Editing an antibody Fv against a UPF0033 domain protein

The target is a UPF0033 domain-containing protein from Alphaproteobacteria, possibly just one domain of it. The site combines a helix face with neighbouring strands and loops. The binder is an antibody Fv with a heavy chain (HC) and a light chain (LC), each numbered sequentially; residues without a chain label belong to the target. All structures and outcomes here are computed predictions, not measurements.

Target sequence: MRDDVEDDADSWRADRTLDARGLACPLPVLKARKWLVTMSAGETLLVEATDPMAAIDIPHLCQQDCHRLVRQERSADPGRPLLRFLIERGATAQPV

Starting design: VH: QVQLVQSGAEVKKPGASVKLSCKASGYTFSDYYINWVRQAPGQGLEWIGRIRASKGIISYAQKFQGRATLTADESTSTAYMELSSLRSEDTAVYFCARAGGPSNSQAFGYWGQGTLVTVSS VL: DIQMTQSPSSLSASVGDRVTITCRASQSVDDQLNWYQQKPGKAPKLLIYAASNLESGVPSRFSGSGSGTDFTLTISSLQPEDFATYYCQQGWSRFITFGQGTKVEIK

This is the structural model for those sequences.
């Protein structure tokens, strides 16, 4: 039997992780923007959030600030909704 | 089991260079930064820089910019730190370190045993 | 660079004492503050990451708190093996910095 290491954990591996669970709009996107500014181009950030507005705000941030949204997922568990976003820091961050 | 094994102690004259190695095992080497941290005798911890082998992302502390050179060899899972124009104040134990994982963002959960570099005239 | 200042620089305490060490950053580091223990001749050992998360295998008598610029490491009941030097470290910037250290000595 193969171990479980190759599953979701490997596909969501990132250089940095922002735990924004329990934070209400607009805090997840504001924190994500702030964290991405501290990062080098090509680094990845995992953002974990529970506010459904993050599913609108985070993709908008990536487009607006020229980052790549590599992966996005909403948990299938209705009792514990979790949003995950894997973001690759763009080569040139524009002041907005 | 993650392990970082460093090269042996070095004795150098002022003005020379030293190149230290850190061999990693127990994980996919290219997935993580290797950080370099030094500690002079009786002193605190001082971060030198870090390297991400797969992407060629390198950062240096301002103090070491121009003197430290970080490289990595993916085929041997080995990171290297070269420090040039050595002075007596470069006498220190040099550590390599790796982050603990995604939830440990830029926290160093794994450390090598350290390499003593002595610079004396 | 973000300067990290620990207080006190050293302290003497007895087994069973509650020990508190503080760390102040020159600018906000969000919750990206880590704590390490180091014994003479050894590499540092991670205790607390992201201000308050206990590293696996670290005794529950260790705890961390704070955010922004002011952070605290607490040892609720000091044990003989806890006499060591403690360092804070910010992982907010891509340019990592450590505090100067706090030496905890036996009284």

At the start, HC Arg50 and HC Arg52 form salt bridges with Glu43 and Asp15, while the first and third HC loops rest against Arg13. The LC covers the helix at Lys31, Lys34, Trp35 and Thr38, and its backbone hydrogen-bonds to Arg16.

The first mutant has proline in place of HC Tyr32, which packs against Arg13. The modelled interface deteriorates. The proline makes no steady contact, and neighbouring HC Asp31 also loses its packing on Arg13. Proline probably both removes a surface for the arginine to lie against and constrains the loop.

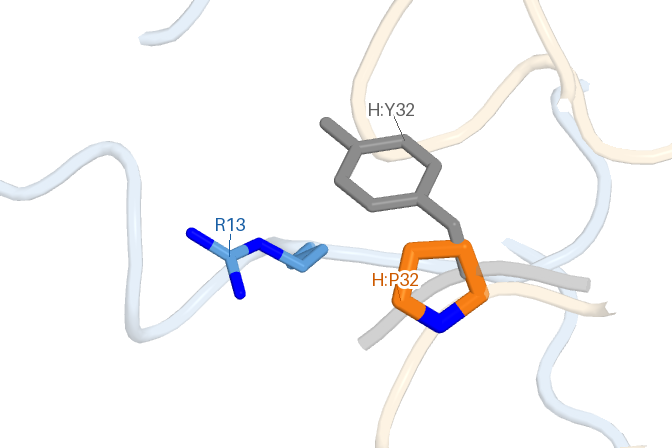
Proline in place of HC Tyr32 near Arg13, with the old side chain gray, the new one orange and target residues blue. Each close-up shows one of several predicted models, with close polar atoms joined by dashes; the text goes by what most predictions agree on, which may be fewer bonds.

Back on the starting design, lysine goes in place of HC Ser105, which only grazes Asp15 and Arg16. Predicted affinity is lower. The lysine packs on Asp15 and hydrogen-bonds to the Ala14 backbone, but its charge sits near Arg13, and HC Pro102 loses its packing there. Repulsion may outweigh the new contacts.

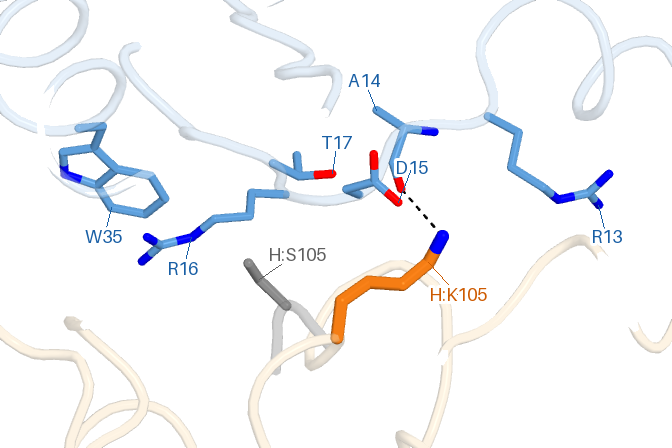
Lysine in place of HC Ser105, with Arg13, Ala14, Asp15 and Arg16.

The next mutant combines aspartate in place of HC Ser105 with glutamate in place of HC Arg52, the salt-bridge partner of Asp15. It scores far below the starting design, and no reliable binding pose emerges. Both edits put negative charge where Asp15 was close by, a plausible cause, though their effects cannot be separated.

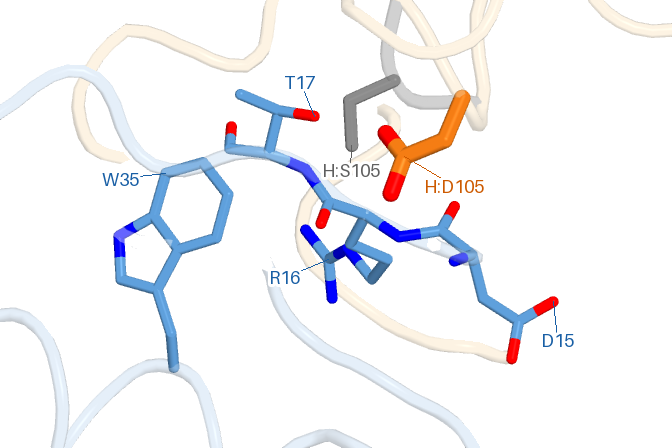
Aspartate in place of HC Ser105, overlaid on the earlier design's pose, with Asp15, Arg16 and Thr17.

On the other chain, asparagine goes in place of LC Gly91, whose backbone hydrogen-bonds to Arg16. This is predicted to improve binding, and the mutant becomes the running best. The backbone bond persists while the pose shifts: HC Lys55 gains a salt bridge with Glu88, though it also nears Arg68, and HC Arg52 reaches the Gly42 backbone. HC Pro102 leaves Arg13, and LC Trp92 loses its bond to Arg16. The asparagine adds no contact of its own, so the benefit seems indirect.

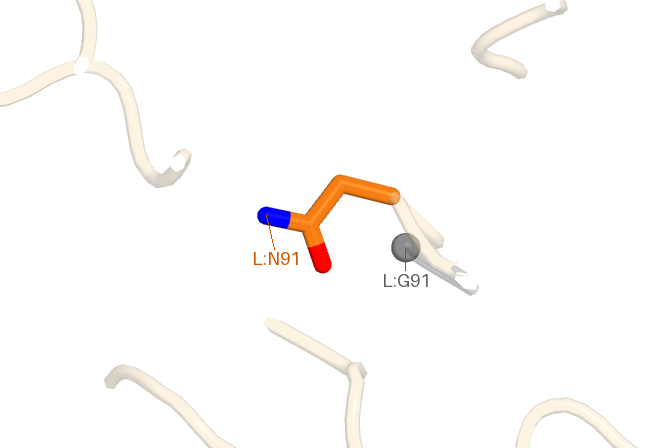
Asparagine in place of LC Gly91, with no target residue close enough to be drawn.

With LC Asn91 carried forward, phenylalanine is tried in place of LC Asp30, which forms a salt bridge with Lys31. The result is a poorer predicted binder. The ring packs on Lys34 and LC Trp92 regains its bond to Arg16, but the salt bridge is gone. This lysine-bearing stretch of helix appears to prefer a countercharge to a hydrophobic ring.

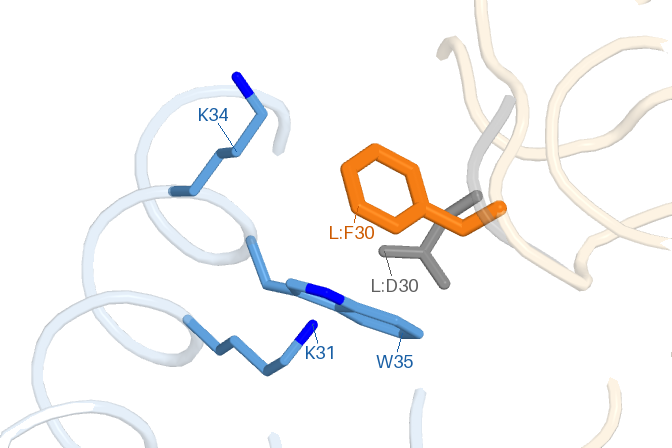
Phenylalanine in place of LC Asp30, with Lys31, Lys34 and Trp35.

Three HC edits come together: glutamate in place of HC Asp31, glutamate in place of HC Ser59, and aspartate in place of HC Asn104. HC Asp31 packs on and hydrogen-bonds to Arg13, and HC Ser59 brushes Ser40. HC Asn104 hydrogen-bonds to Thr17 and the Trp12 and Ala14 backbones, and packs on Arg13, Ala14 and Arg16. The modelled interface deteriorates sharply. In a shifted pose, HC Glu31 pairs with Arg13 and HC Glu59 hydrogen-bonds to Ser40, but HC Asp104 hardly meets the target. Losing the asparagine's network is a likely cause, since aspartate lacks its amide donor, but that edit is not isolated.

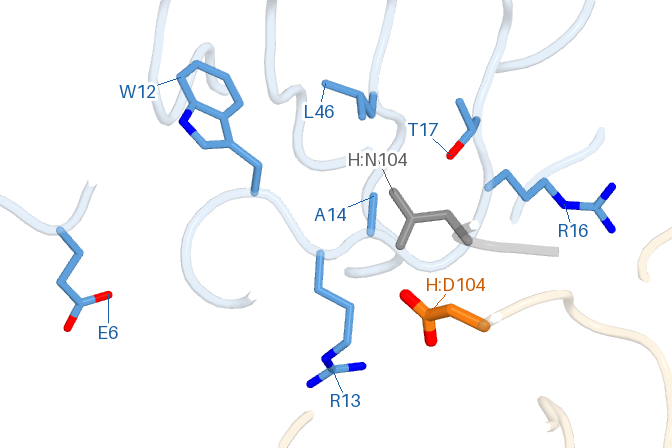
Aspartate in place of HC Asn104, with Trp12, Arg13, Ala14, Arg16 and Thr17.

Another mutant has phenylalanine in place of HC Tyr33, glycine in place of HC Ser103, and leucine in place of LC Trp92. The tyrosine packs on and hydrogen-bonds to Glu43, the serine lightly touches Thr17, and the tryptophan lies against Lys34, Trp35 and Thr38. Predicted affinity is higher, and all three edits join the running best. HC Phe33 still packs on Glu43, and HC Gly103 stays marginal. LC Leu92 packs on Trp35 while its backbone bonds to Arg16 and Thr38. The pose shifts, bringing HC Arg50 to Ser40 but also near Arg16, and taking HC Tyr32 off Arg13. Smaller side chains may let the loops settle better, though this mutant cannot apportion the credit.

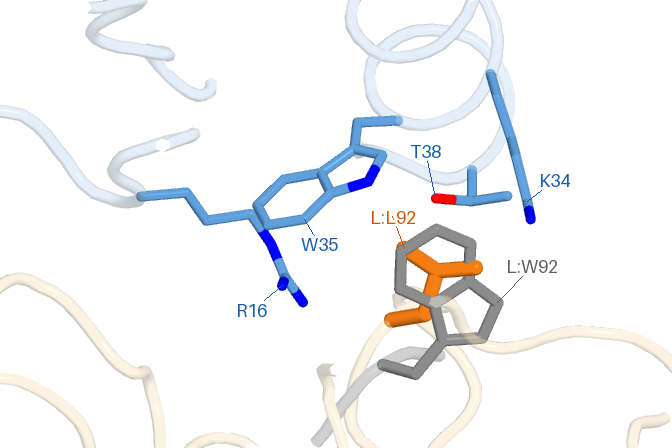
Leucine in place of LC Trp92, with Arg16, Lys34, Trp35 and Thr38.

Glycine then goes in place of HC Asp31, whose backbone bonds to Arg13, along with glutamate in place of HC Phe33, which packs on Glu43. The mutant is a much poorer predicted binder, with no dependable pose. An acid facing Glu43 would be expected to repel it, and the glycine may also loosen the loop.

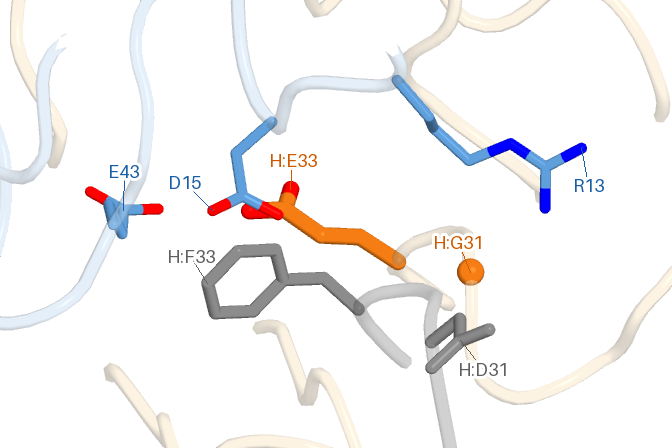
Glutamate in place of HC Phe33 and glycine in place of HC Asp31, with Arg13, Asp15 and Glu43.

Aspartate is tried in place of LC Ser93, which skims Arg16 and Thr38. Predicted affinity is essentially unchanged, and the serine stays. The aspartate remains just as peripheral and forms no salt bridge with Arg16, so having an opposite charge nearby is apparently not enough.

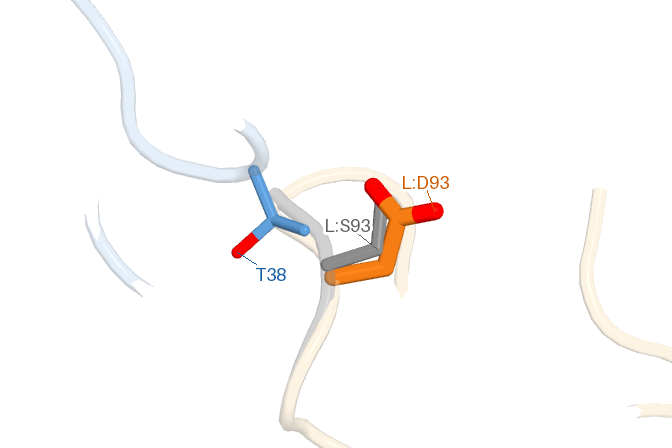
Aspartate in place of LC Ser93, with Thr38.

The next edit is threonine in place of HC Ser30, which has no steady target contact. The mutant scores level with the running best and is not kept. Threonine makes no steady contact either, consistent with a position outside the interface. HC Lys55 loses its salt bridge with Glu88 at no evident net cost.

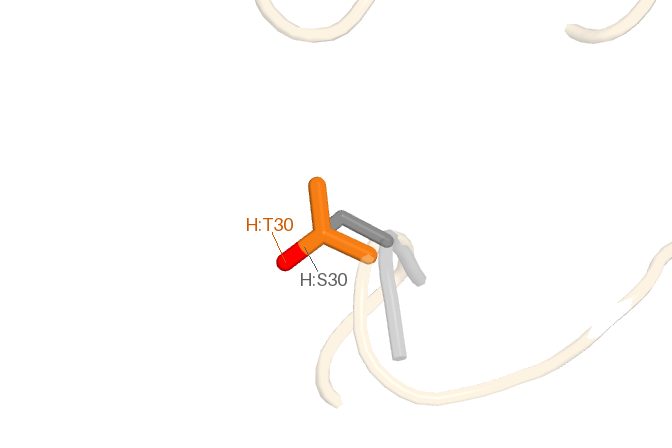
Threonine in place of HC Ser30, with no target residue close enough to be drawn.

Arginine in place of HC Gln106 is paired with isoleucine in place of LC Gln32. The HC glutamine hydrogen-bonds to the Asp15 backbone and packs on Asp15 and Arg16; the LC glutamine hydrogen-bonds to Arg16 and packs on Trp35. The pair is predicted to impair binding greatly. HC Arg106 gains a salt bridge with Glu43 but sits close to Arg16, and LC Ile32 keeps only the Trp35 packing. Both glutamines' hydrogen bonds disappear. Arg16 thus loses a polar partner and acquires a positive neighbour, which together may explain the drop.

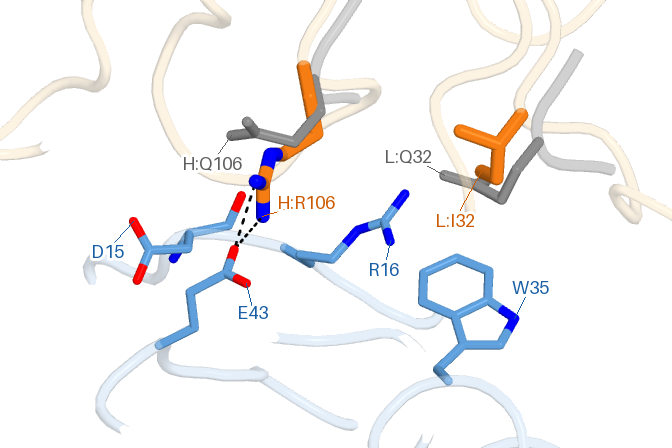
Arginine in place of HC Gln106 and isoleucine in place of LC Gln32, with Asp15, Arg16, Trp35 and Glu43.

In the second LC loop, aspartate goes in place of LC Ser52, which makes no lasting contact. The modelled interface is about as good as before, and the running best stands. The aspartate also finds no partner, probably lying too far out for its charge to matter.

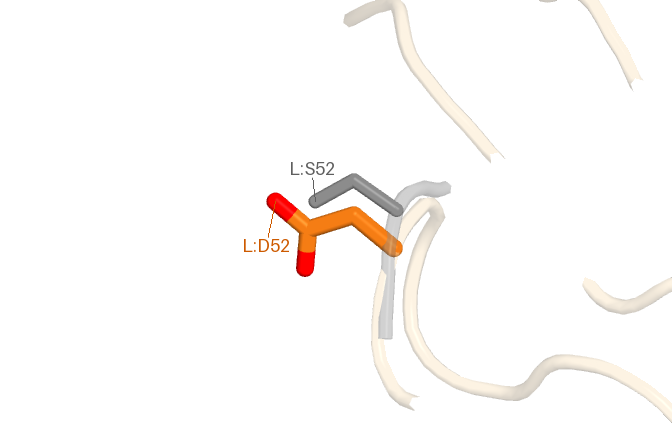
Aspartate in place of LC Ser52, with no target residue close enough to be drawn.

The following mutant has lysine in place of HC Arg52 and glycine in place of HC Ala99. The arginine pairs with Asp15 but lies near Arg13; the alanine has no steady contact. The modelled interface improves, and both edits are carried forward. HC Lys52 keeps the salt bridge without the close approach to Arg13. The third HC loop gains backbone-to-backbone hydrogen bonds, from HC Gly103 to Ala14 and Thr17 and from HC Asn104 to Asp15, while the earlier bonds of HC Asn104 to Thr17 and HC Gln106 to Asp15 go. Less repulsion and a more pliable loop could each contribute.

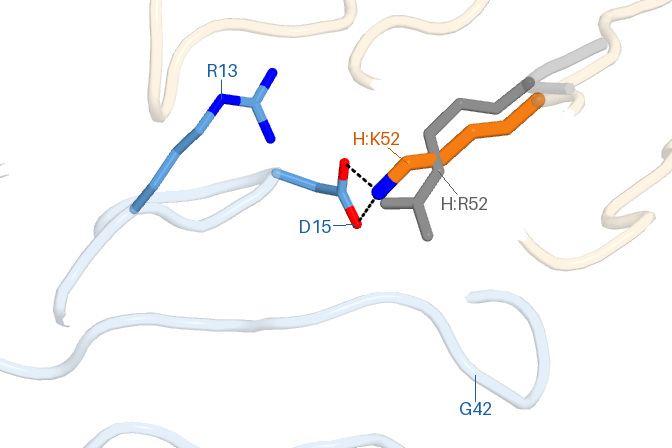
Lysine in place of HC Arg52, with Arg13, Asp15 and Gly42.

Arginine is tried in place of HC Asp31, now only loosely touching Arg13 and Asp15. Predicted affinity holds about steady, and the edit is not kept. The arginine is equally detached, while HC Gly103 loses its backbone bonds and HC Asn104 gains packing. Charge at this position seems to matter little in this pose.

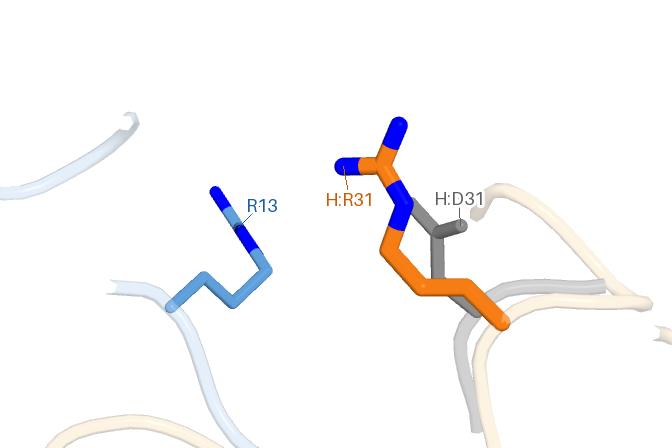
Arginine in place of HC Asp31, with Arg13.

Tyrosine returns in place of HC Phe33, which packs on Asp15 and Glu43. The mutant scores below the running best. The hydroxyl bonds to Glu43 again, but the ring leaves Asp15, and the links from HC Arg50 to Ser40, HC Lys55 to Glu88 and HC Gly103 to Thr17 are lost. This single edit shows that phenylalanine is favored in this background, perhaps because accommodating the hydroxyl disturbs surrounding contacts.

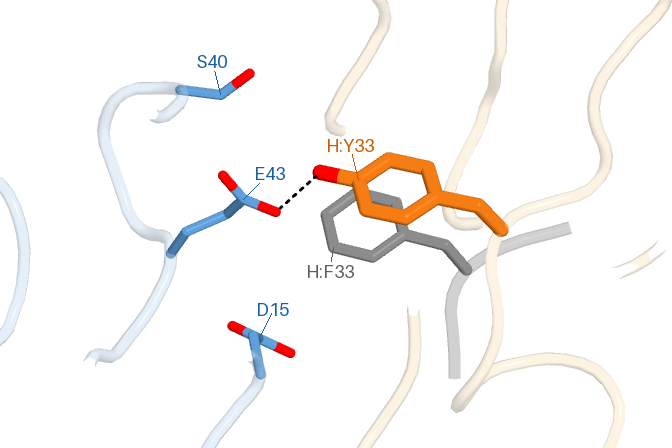
Tyrosine in place of HC Phe33, with Asp15, Ser40 and Glu43.

Threonine in place of the non-contacting HC Ser30 is now combined with glycine in place of LC Asn91, whose backbone bonds to Arg16. Predicted binding is about the same, and neither edit is adopted. The threonine stays clear of the target and the glycine only grazes Arg16. HC Gly103 and HC Asn104 lose their backbone bonds, while HC Ser105 gains a bond to the Thr17 backbone. The asparagine's earlier advantage may depend on its surroundings, though the contacts do not settle this.

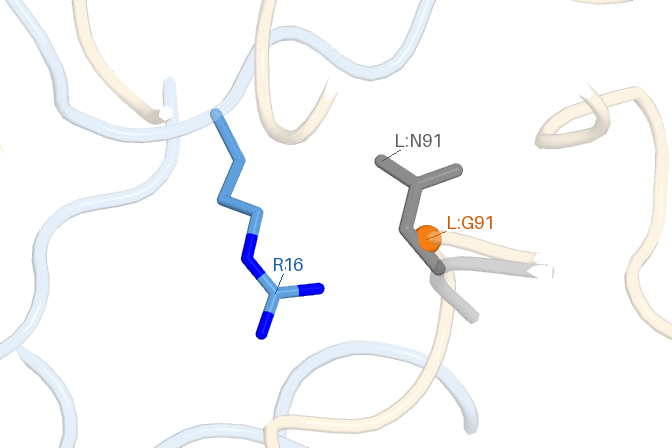
Glycine in place of LC Asn91, with Arg16.

The best design overall is the one formed when HC Lys52 and HC Gly99 were added. It also carries HC Phe33, HC Gly103, LC Asn91 and LC Leu92. It is a far better predicted binder than the start, with a confidently modelled interface.

Final design: VH: QVQLVQSGAEVKKPGASVKLSCKASGYTFSDYFINWVRQAPGQGLEWIGRIKASKGIISYAQKFQGRATLTADESTSTAYMELSSLRSEDTAVYFCARGGGPGNSQAFGYWGQGTLVTVSS VL: DIQMTQSPSSLSASVGDRVTITCRASQSVDDQLNWYQQKPGKAPKLLIYAASNLESGVPSRFSGSGSGTDFTLTISSLQPEDFATYYCQQNLSRFITFGQGTKVEIK

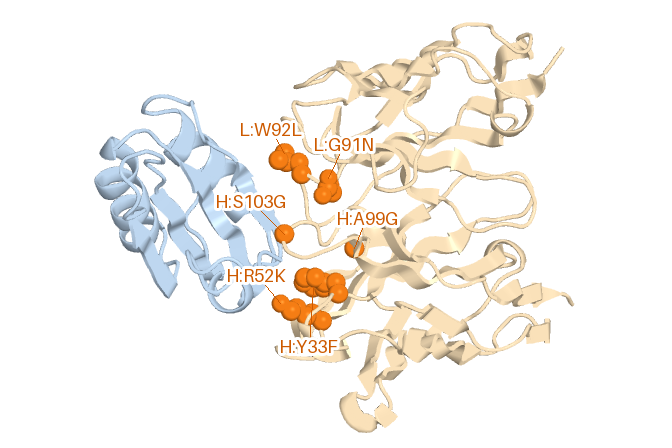
The whole final complex, with the target pale blue, the binder pale orange and side chains that differ from the start as orange spheres.

For this target, the predictions favor positive side chains opposite its acids: HC Lys52 at Asp15, HC Arg50 at Glu43 and, less consistently, HC Lys55 at Glu88. A plain aromatic ring at HC position 33 suits Asp15 and Glu43. The stretch from Ala14 to Thr17 pairs with the backbone of HC Gly103, Asn104 and Ser105, while Arg16 takes hydrogen bonds from LC Gln32 and the backbone of LC Asn91 and Leu92. On the helix, the models favor an acid at LC position 30 for Lys31 and Lys34, with LC Leu92 packing on Lys34 and Trp35 and LC Arg94 meeting Thr38 to Ser40.

The predictions disfavor proline at HC position 32 and lysine at HC position 105. Combined edits also caution against acids facing Asp15 or Glu43, added positive charge crowding Arg16, and replacing the amides of HC Asn104, HC Gln106 or LC Gln32. Edits at the fringe, at HC position 30 and LC positions 52 and 93, make little predicted difference.